The target is a tetratricopeptide repeat-containing protein.

Target sequence: MTAVSRVLNDIVSLRMSHCRAEQAAGAAQYHLAVQHYRACLEAAECRQDCQAVQFFALKLSGCYEQMGLPEKAAHFRALANVEDLPGLLG

Starting binder sequence: SREKEELIKEFNRAFEKLAEAIKNGAPESEIREKLRTLAELFYKLAEFTKRPKKFKKKADKLLSKAKKNSSDPEKMISAIVPYYYALMLSL

The two are predicted to dock like this:
Amino acid sequence: MTAVSRVLNDIVSLRMSHCRAEQAAGAAQYHLAVQHYRACLEAAECRQDCQAVQFFALKLSGCYEQMGLPEKAAHFRALANVEDLPGLLG
Amino acid sequence: SREKEELIKEFNRAFEKLAEAIKNGAPESEIREKLRTLAELFYKLAEFTKRPKKFKKKADKLLSKAKKNSSDPEKMISAIVPYYYALMLSL
């Protein structure tokens, strides 16, 4: 397996988890959506993709608000608001 | 706006086609073509972001790489994923 194959497989896996999270959230299955968004967040953290971390943290905060768990929602909102440089690669 | 929503749907479809091509082991030339399509869509979406000039510059860099036969798909994909999420946050 080449390094190119590994990077490409990671992208496919992230997109599948993201899609599953969106489908679950759209069906109001927020407990399932959270599982998939947390997998996305972990993948983004492993790549040190600050923008994706912010994106998925905001999504998690929204899911926990819908579940009536304001402490968890606030936690992920704070994670999304960490002072980051505007984090475009390059 | 309706134009923004249509471009987002078109981008998502193009991204899924890229993911399918990767999963199916498509040749590098096909992957480069799909990455070029994404870069063109990034350029169009840049107009709808909070920072159009900044995102246009990033899209131009991606388009320039996508037009080269020798461009490295791994480097393009490594740039596209973070750019996608930065763009989504800015819409």

Every structure and outcome here comes from a computational prediction, not from a measurement.

## Step 1: Positions 55, 58 and 84

Problem: How does F55L+K58I+Y84W affect the starting binder?

Solution: Predicted binding is far weaker, so the start remains the running best. Binder Phe55 and Lys58, in helix 3, have no steady target contact, while Tyr84 in helix 4 grazes target Arg15 and His18. The variant cannot be placed reliably on the target, and these faint original contacts do not explain so large a loss.

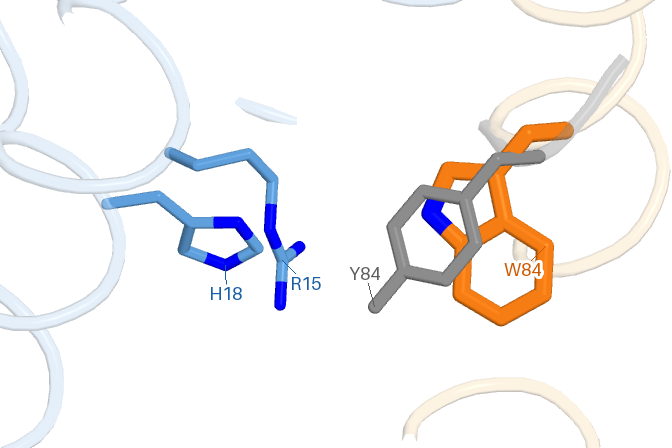
Y84W is shown near target Arg15 and His18, with the old side chain gray, the new one orange and target residues blue. In every panel, a dashed line is a polar contact in that particular model; the text follows the consensus of the predictions, so the two can differ.

## Step 2: Positions 19, 55 and 74

Problem: What follows from A19S+F55L+E74N?

Solution: The calculation strongly disfavors this set, and it is dropped. Binder Glu74 in helix 4 originally rests against target Val4 and Val7, and binder Ala19 in helix 1 brushes target Val12. The shorter asparagine might lose that packing, but the new binding geometry is uncertain, and F55L could also be responsible.

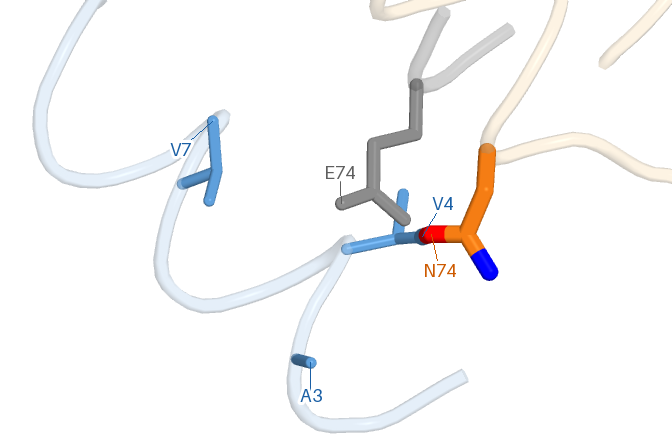
E74N is shown beside target Ala3, Val4 and Val7.

## Step 3: Positions 12, 31 and 85

Problem: How does N12H+I31L+Y85L compare with the running best?

Solution: It underperforms in silico by a wide margin and is discarded. Binder Tyr85 in helix 4 nestles among target Leu14, His18, Gln51, Ala52, Phe55 and Phe56, hydrogen bonding to His18. Leucine has neither its ring nor its hydroxyl. Although the variant has no dependable pose, Y85L is the likeliest cause, since binder Asn12 only skims target Arg15 and binder Ile31 makes no lasting contact.

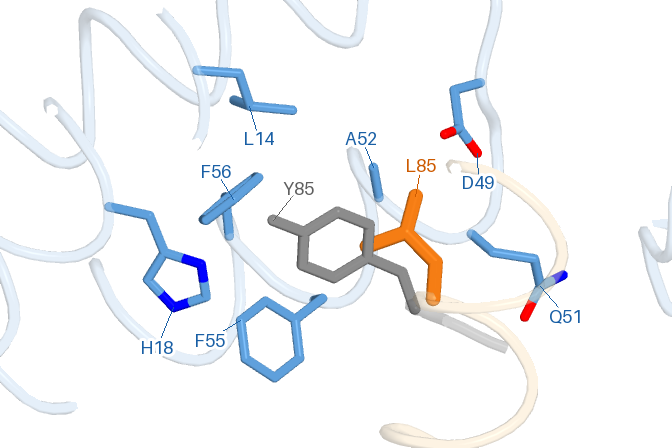
Y85L is overlaid on the earlier pose, among target Leu14, His18, Phe55 and Phe56.

## Step 4: Positions 54, 58 and 77

Problem: What do the aromatic replacements K54F+K58W+I77W do?

Solution: They weaken predicted binding and are not kept. Binder Ile77 in helix 4 meets target Ile11 in an aliphatic pairing, whereas both binder lysines lie off the interface. Tryptophan may be too bulky at position 77, though no trustworthy arrangement emerges to confirm this.

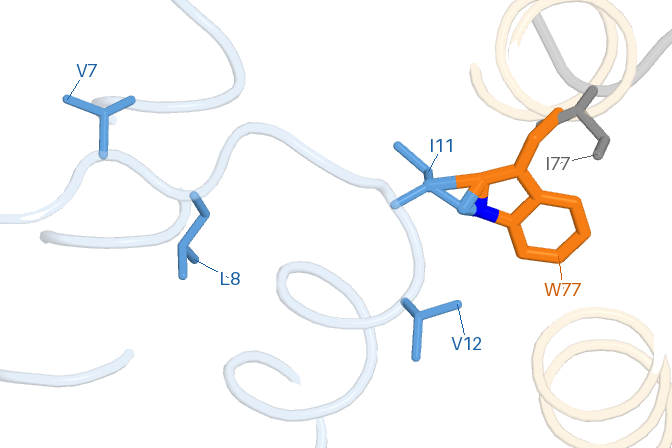
I77W is shown with target Val7, Leu8, Ile11 and Val12.

## Step 5: Positions 74, 85 and 89

Problem: How does the binder fare with E74D+Y85L+L89E, all in helix 4?

Solution: Predicted binding is much weaker, and the start stays in place. Binder Leu89 originally lies against target Gln51, Gln54 and Phe55, where a charged glutamate would plausibly cover the aromatic ring poorly. The binder also loses its Tyr85 ring and some reach at position 74. The new contacts are unresolved, and these effects cannot be separated.

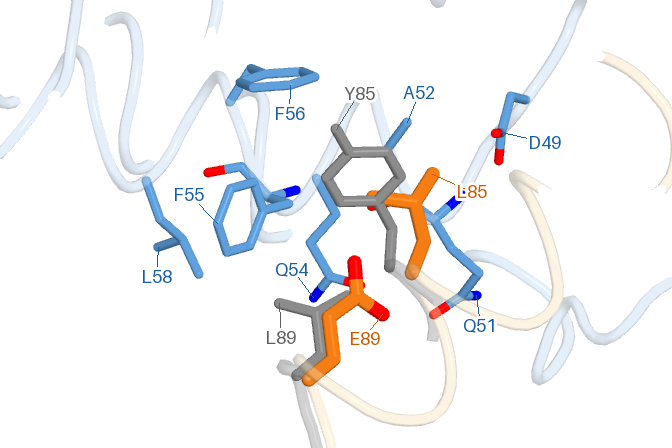
Y85L+L89E is overlaid on the earlier pose, near target Gln51, Gln54, Phe55 and Phe56.

## Step 6: Positions 79, 84 and 89

Problem: What is the effect of A79I+Y84F+L89E?

Solution: The variant is heavily disfavored by the calculation and set aside. Binder Ala79 has no regular target partner, and Tyr84 only lightly touches target Arg15 and His18. Tyr85 is intact this time, yet no reliable complex is predicted. This adds suspicion to the charge at binder position 89 without isolating it.

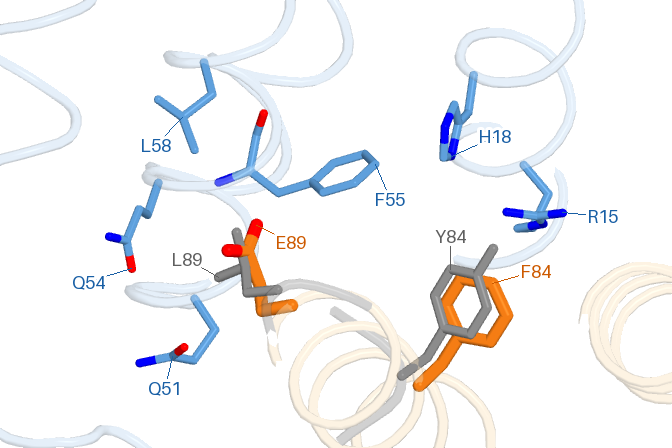
Y84F+L89E is overlaid on the earlier pose, with target Arg15, His18, Gln51, Gln54 and Phe55.

## Step 7: Positions 54, 86 and 89

Problem: Where does K54T+A86V+L89Q leave predicted binding?

Solution: It is far weaker in the calculation, leaving the running best unchanged. Binder Lys54 is outside the interface, and Ala86 just reaches target Gln51. Glutamine at binder position 89 is neutral but polar, so losing hydrophobic cover over target Phe55 may matter even without a charge. With the variant's placement uncertain, crowding by binder Val86 is also possible.

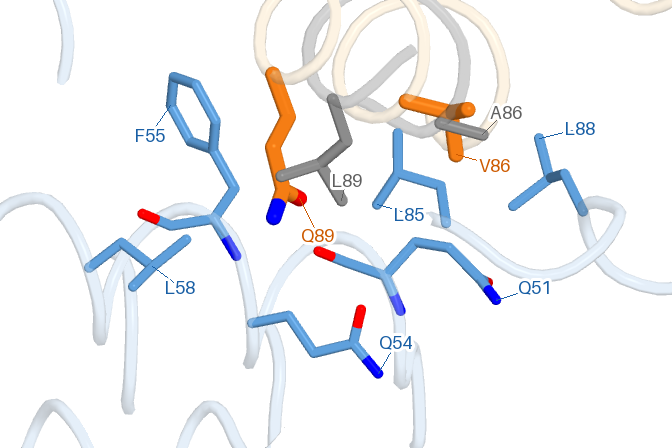
A86V+L89Q is shown near target Gln51, Gln54, Phe55 and Leu58.

## Step 8: Positions 16, 82 and 89

Problem: How does the calculation judge E16D+P82Y+L89W?

Solution: The combination is disfavored and goes no further. Beforehand, binder Glu16 forms a salt bridge with target Arg15, and binder Pro82 leans on target Asp49. Aspartate shortens the acidic side chain, while large rings replace binder Pro82 and Leu89. Either reach or fit could suffer, but the variant's contacts are too uncertain to tell.

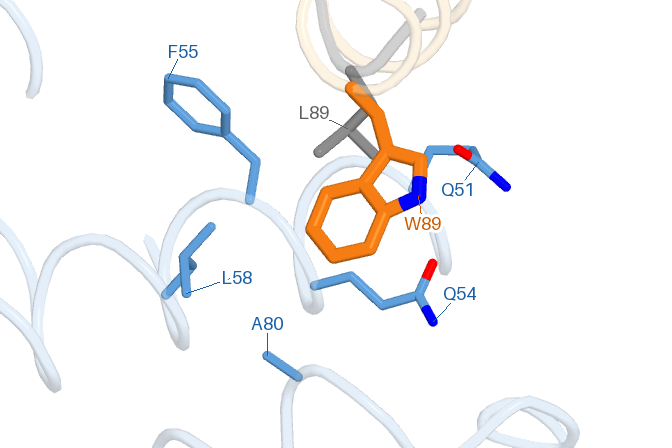
L89W is shown with target Gln51, Gln54, Phe55 and Leu58.

## Step 9: Positions 15, 19 and 85

Problem: What happens with F15Y+A19I+Y85N?

Solution: This design underperforms the start in silico and is not retained. In helix 1, binder Phe15 lies along target Arg15 and binder Ala19 is near target Val12; both side chains grow. No clear binding mode results. A small, polar asparagine probably cannot fill the largely hydrophobic site of binder Tyr85, consistent with the losses seen in both Y85L variants.

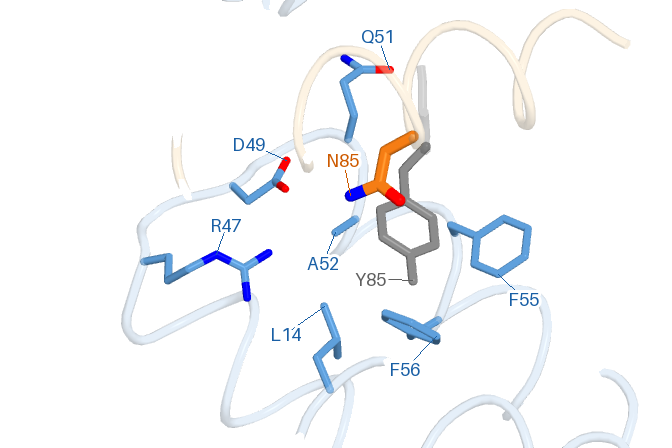
Y85N is overlaid on the earlier pose, among target Leu14, Ala52, Phe55 and Phe56.

## Step 10: Positions 15, 21 and 82

Problem: What follows from F15W+A21L+P82R?

Solution: Predicted binding is far stronger, and this becomes the running best. Binder Arg82 keeps proline's contact with target Asp49 and adds hydrogen bonds to the backbone of target Arg47 and Gln48. A long, positive hydrogen bond donor plausibly suits this stretch of backbone carbonyls beside an acidic residue.

Binder Trp15 lies against target Arg15 as phenylalanine did, and binder Leu21 stays off the interface. Target Arg15 loses its salt bridge to binder Glu16 but gains packing and a hydrogen bond from binder Asn12. No single replacement can claim the improvement.

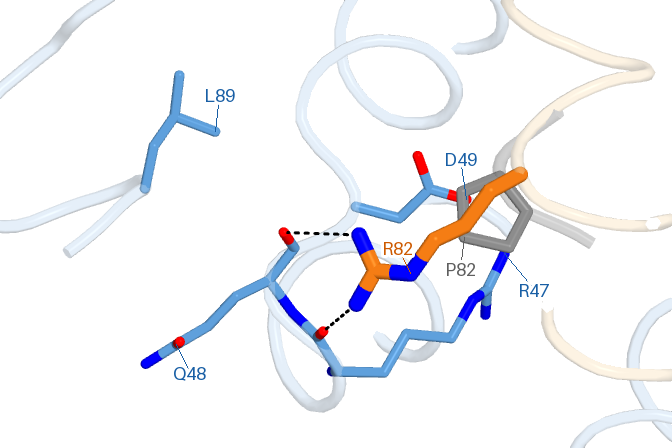
P82R is shown beside target Arg47, Gln48 and Asp49.

## Step 11: Positions 19, 74 and 82

Problem: How does A19V+E74F+R82N compare with the new running best?

Solution: It greatly underperforms in silico and is dropped. In the running best, binder Glu74 hydrogen bonds to target Ser5 and touches Leu8, while binder Ala19 sits against target Val12. Phenylalanine cannot make that hydrogen bond, and asparagine may be too short to reach the target backbone as binder Arg82 does. Both explanations are tentative, as the variant has no well-defined pose.

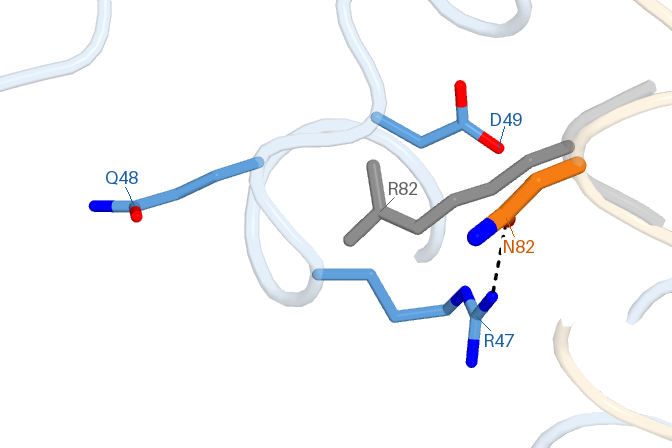
R82N is shown with target Arg47, Gln48 and Asp49.

## Step 12: Positions 23, 43 and 88

Problem: What is the effect of K23Q+Y43K+M88L?

Solution: The calculation strongly favors it, and all three replacements are carried forward. Binder Leu88 in helix 4 covers target Phe55 as methionine did, perhaps benefiting from being less flexible. Binder Gln23 touches target Val12 more lightly than lysine did, and binder position 43, in helix 2, remains out of contact.

Elsewhere, binder Ser78 gains hydrogen bonds to target Arg47, and binder Asn12 shifts its packing from target Arg15 to Cys19. Binder Glu16 and Ile22 lose packing against target Arg15 and Val12, respectively. These mixed changes do not fully explain the size of the gain.

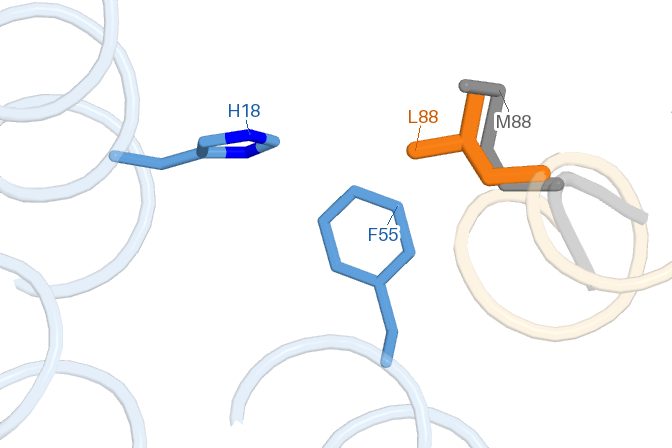
M88L is shown near target His18 and Phe55.

## Step 13: Positions 16, 22 and 74

Problem: How does the binder fare with E16D+I22F+E74T?

Solution: Predicted binding is weaker, so the step 12 design stays. Binder Asp16 forms a salt bridge with target Arg15, where glutamate only grazed target Cys19. Binder Phe22 and Thr74 retain the contacts with target Leu8 and Val7, respectively. Amid several packing shifts, binder Asn12 loses its hydrogen bond to target Arg15, and binder Ile77 moves from target Leu8 to Ile11. The new salt bridge apparently does not make up for the other changes.

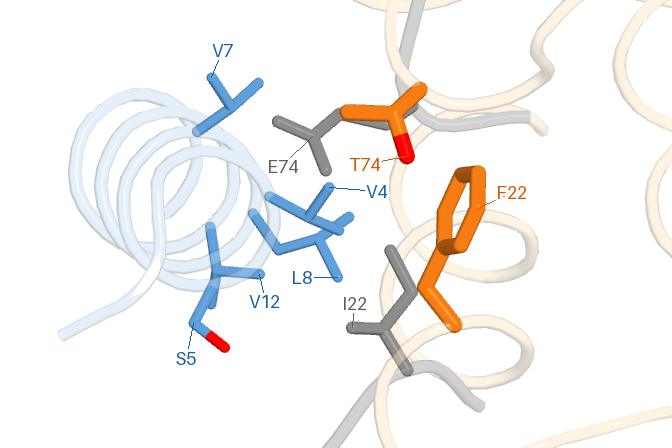
I22F+E74T is shown with target Val4, Ser5, Val7, Leu8 and Val12.

## Step 14: Positions 23, 25 and 82

Problem: What happens with Q23N+G25H+R82K?

Solution: The set is strongly disfavored by the calculation and discarded. Binder Arg82 hydrogen bonds to the backbone of target Arg47 despite their like charges, whereas Lys82 merely brushes target Asp49. Binder Ser78 also loses its hydrogen bonds to target Arg47. Neither Asn23 nor His25, in a binder loop, holds a target contact. Positive charge alone seems insufficient at position 82.

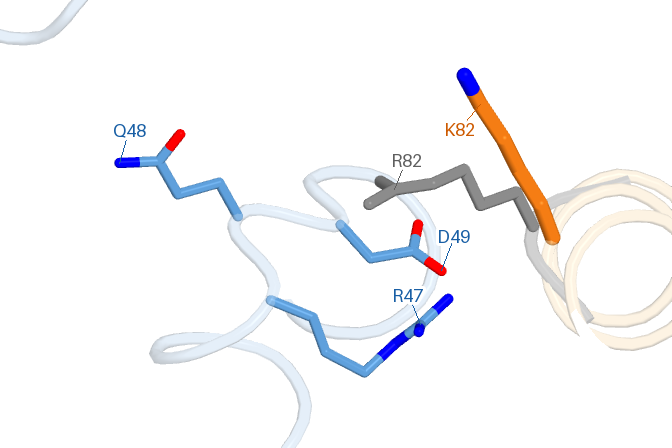
R82K is shown beside target Arg47, Gln48 and Asp49.

## Step 15: Positions 19, 82 and 89

Problem: How does the calculation judge A19N+R82K+L89F?

Solution: It predicts far weaker binding, and the running best is unchanged. Binder Asn19 packs more fully against target Val12, and binder Phe89 keeps target Gln54 and Phe55 while trading Gln51 for Leu58. Binder Val81 loses contact with target Arg15. Once again, the hydrogen bonds from binder positions 78 and 82 to target Arg47 vanish. The repetition points to arginine's guanidinium group, although R82K is never tested alone.

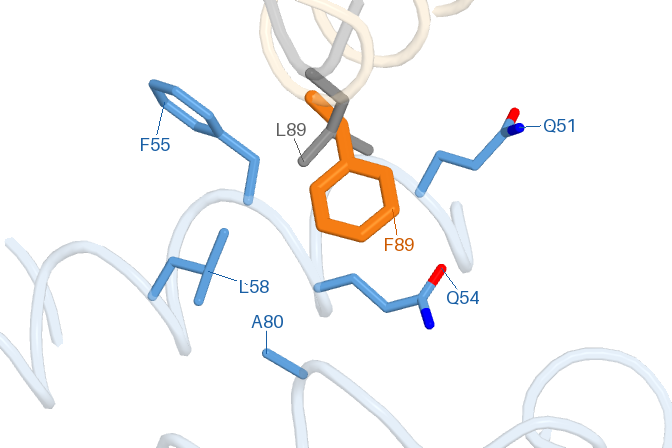
L89F is shown among target Gln51, Gln54, Phe55 and Leu58.

## Step 16: Positions 24, 56 and 78

Problem: What does N24S+K56V+S78D do?

Solution: It outperforms the running best in silico and is kept. Binder Asp78 exchanges serine's hydrogen bonds to target Arg47 for a salt bridge and also touches target Ile11. Binder Ile77 and Arg82 gain packing against target Ile11 and Asp49, respectively, while binder Asn12 leaves target Cys19. Binder positions 24 and 56 have no steady contact before or after, so the charge pairing is a plausible, though unisolated, cause.

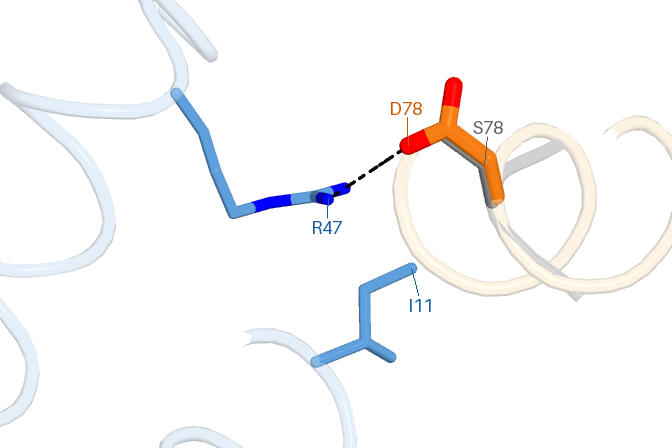
S78D is shown with target Ile11 and Arg47.

## What this target wants

The overall best is the step 16 design, whose predicted binding is far stronger than that of the start. It carries F15W+A21L+P82R, K23Q+Y43K+M88L and N24S+K56V+S78D, and its interface is modelled with confidence.

Final binder sequence: SREKEELIKEFNRAWEKLAELIQSGAPESEIREKLRTLAELFKKLAEFTKRPKKFVKKADKLLSKAKKNSSDPEKMIDAIVRYYYALLLSL

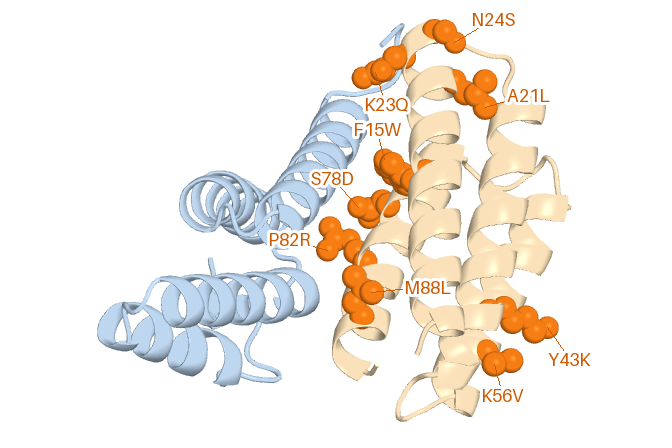
The final complex is shown with the target pale blue, the binder pale orange and side chains that differ from the start as orange spheres.

The predictions favor an interface carried mainly by binder helix 4. At its center is Tyr85, whose ring sits among target Leu14, Ala52, Phe55 and Phe56, and which hydrogen bonds to target Arg15 and His18. Leucines at binder positions 88 and 89 cover target Phe55, while the aliphatic binder residues Ile77 and Val81 meet target Ile11.

Around this core, the favored binder has arginine at 82 for the backbone of target Arg47, aspartate at 78 for that residue's charge, and glutamate at 74 for target Ser5. Binder helix 1 adds aromatic Trp15 and hydrogen-bonding Asn12 against target Arg15, with small Ala19 and hydrophobic Ile22 against target Val12 and Leu8, respectively.

The calculation disfavors binders that remove the ring at 85, put polar or aromatic residues at 89, place tryptophan at 77, replace Glu74 or Ala19, or exchange Arg82 for lysine or asparagine. Every step combines replacements, so each of these preferences is an inference from the pattern of predictions.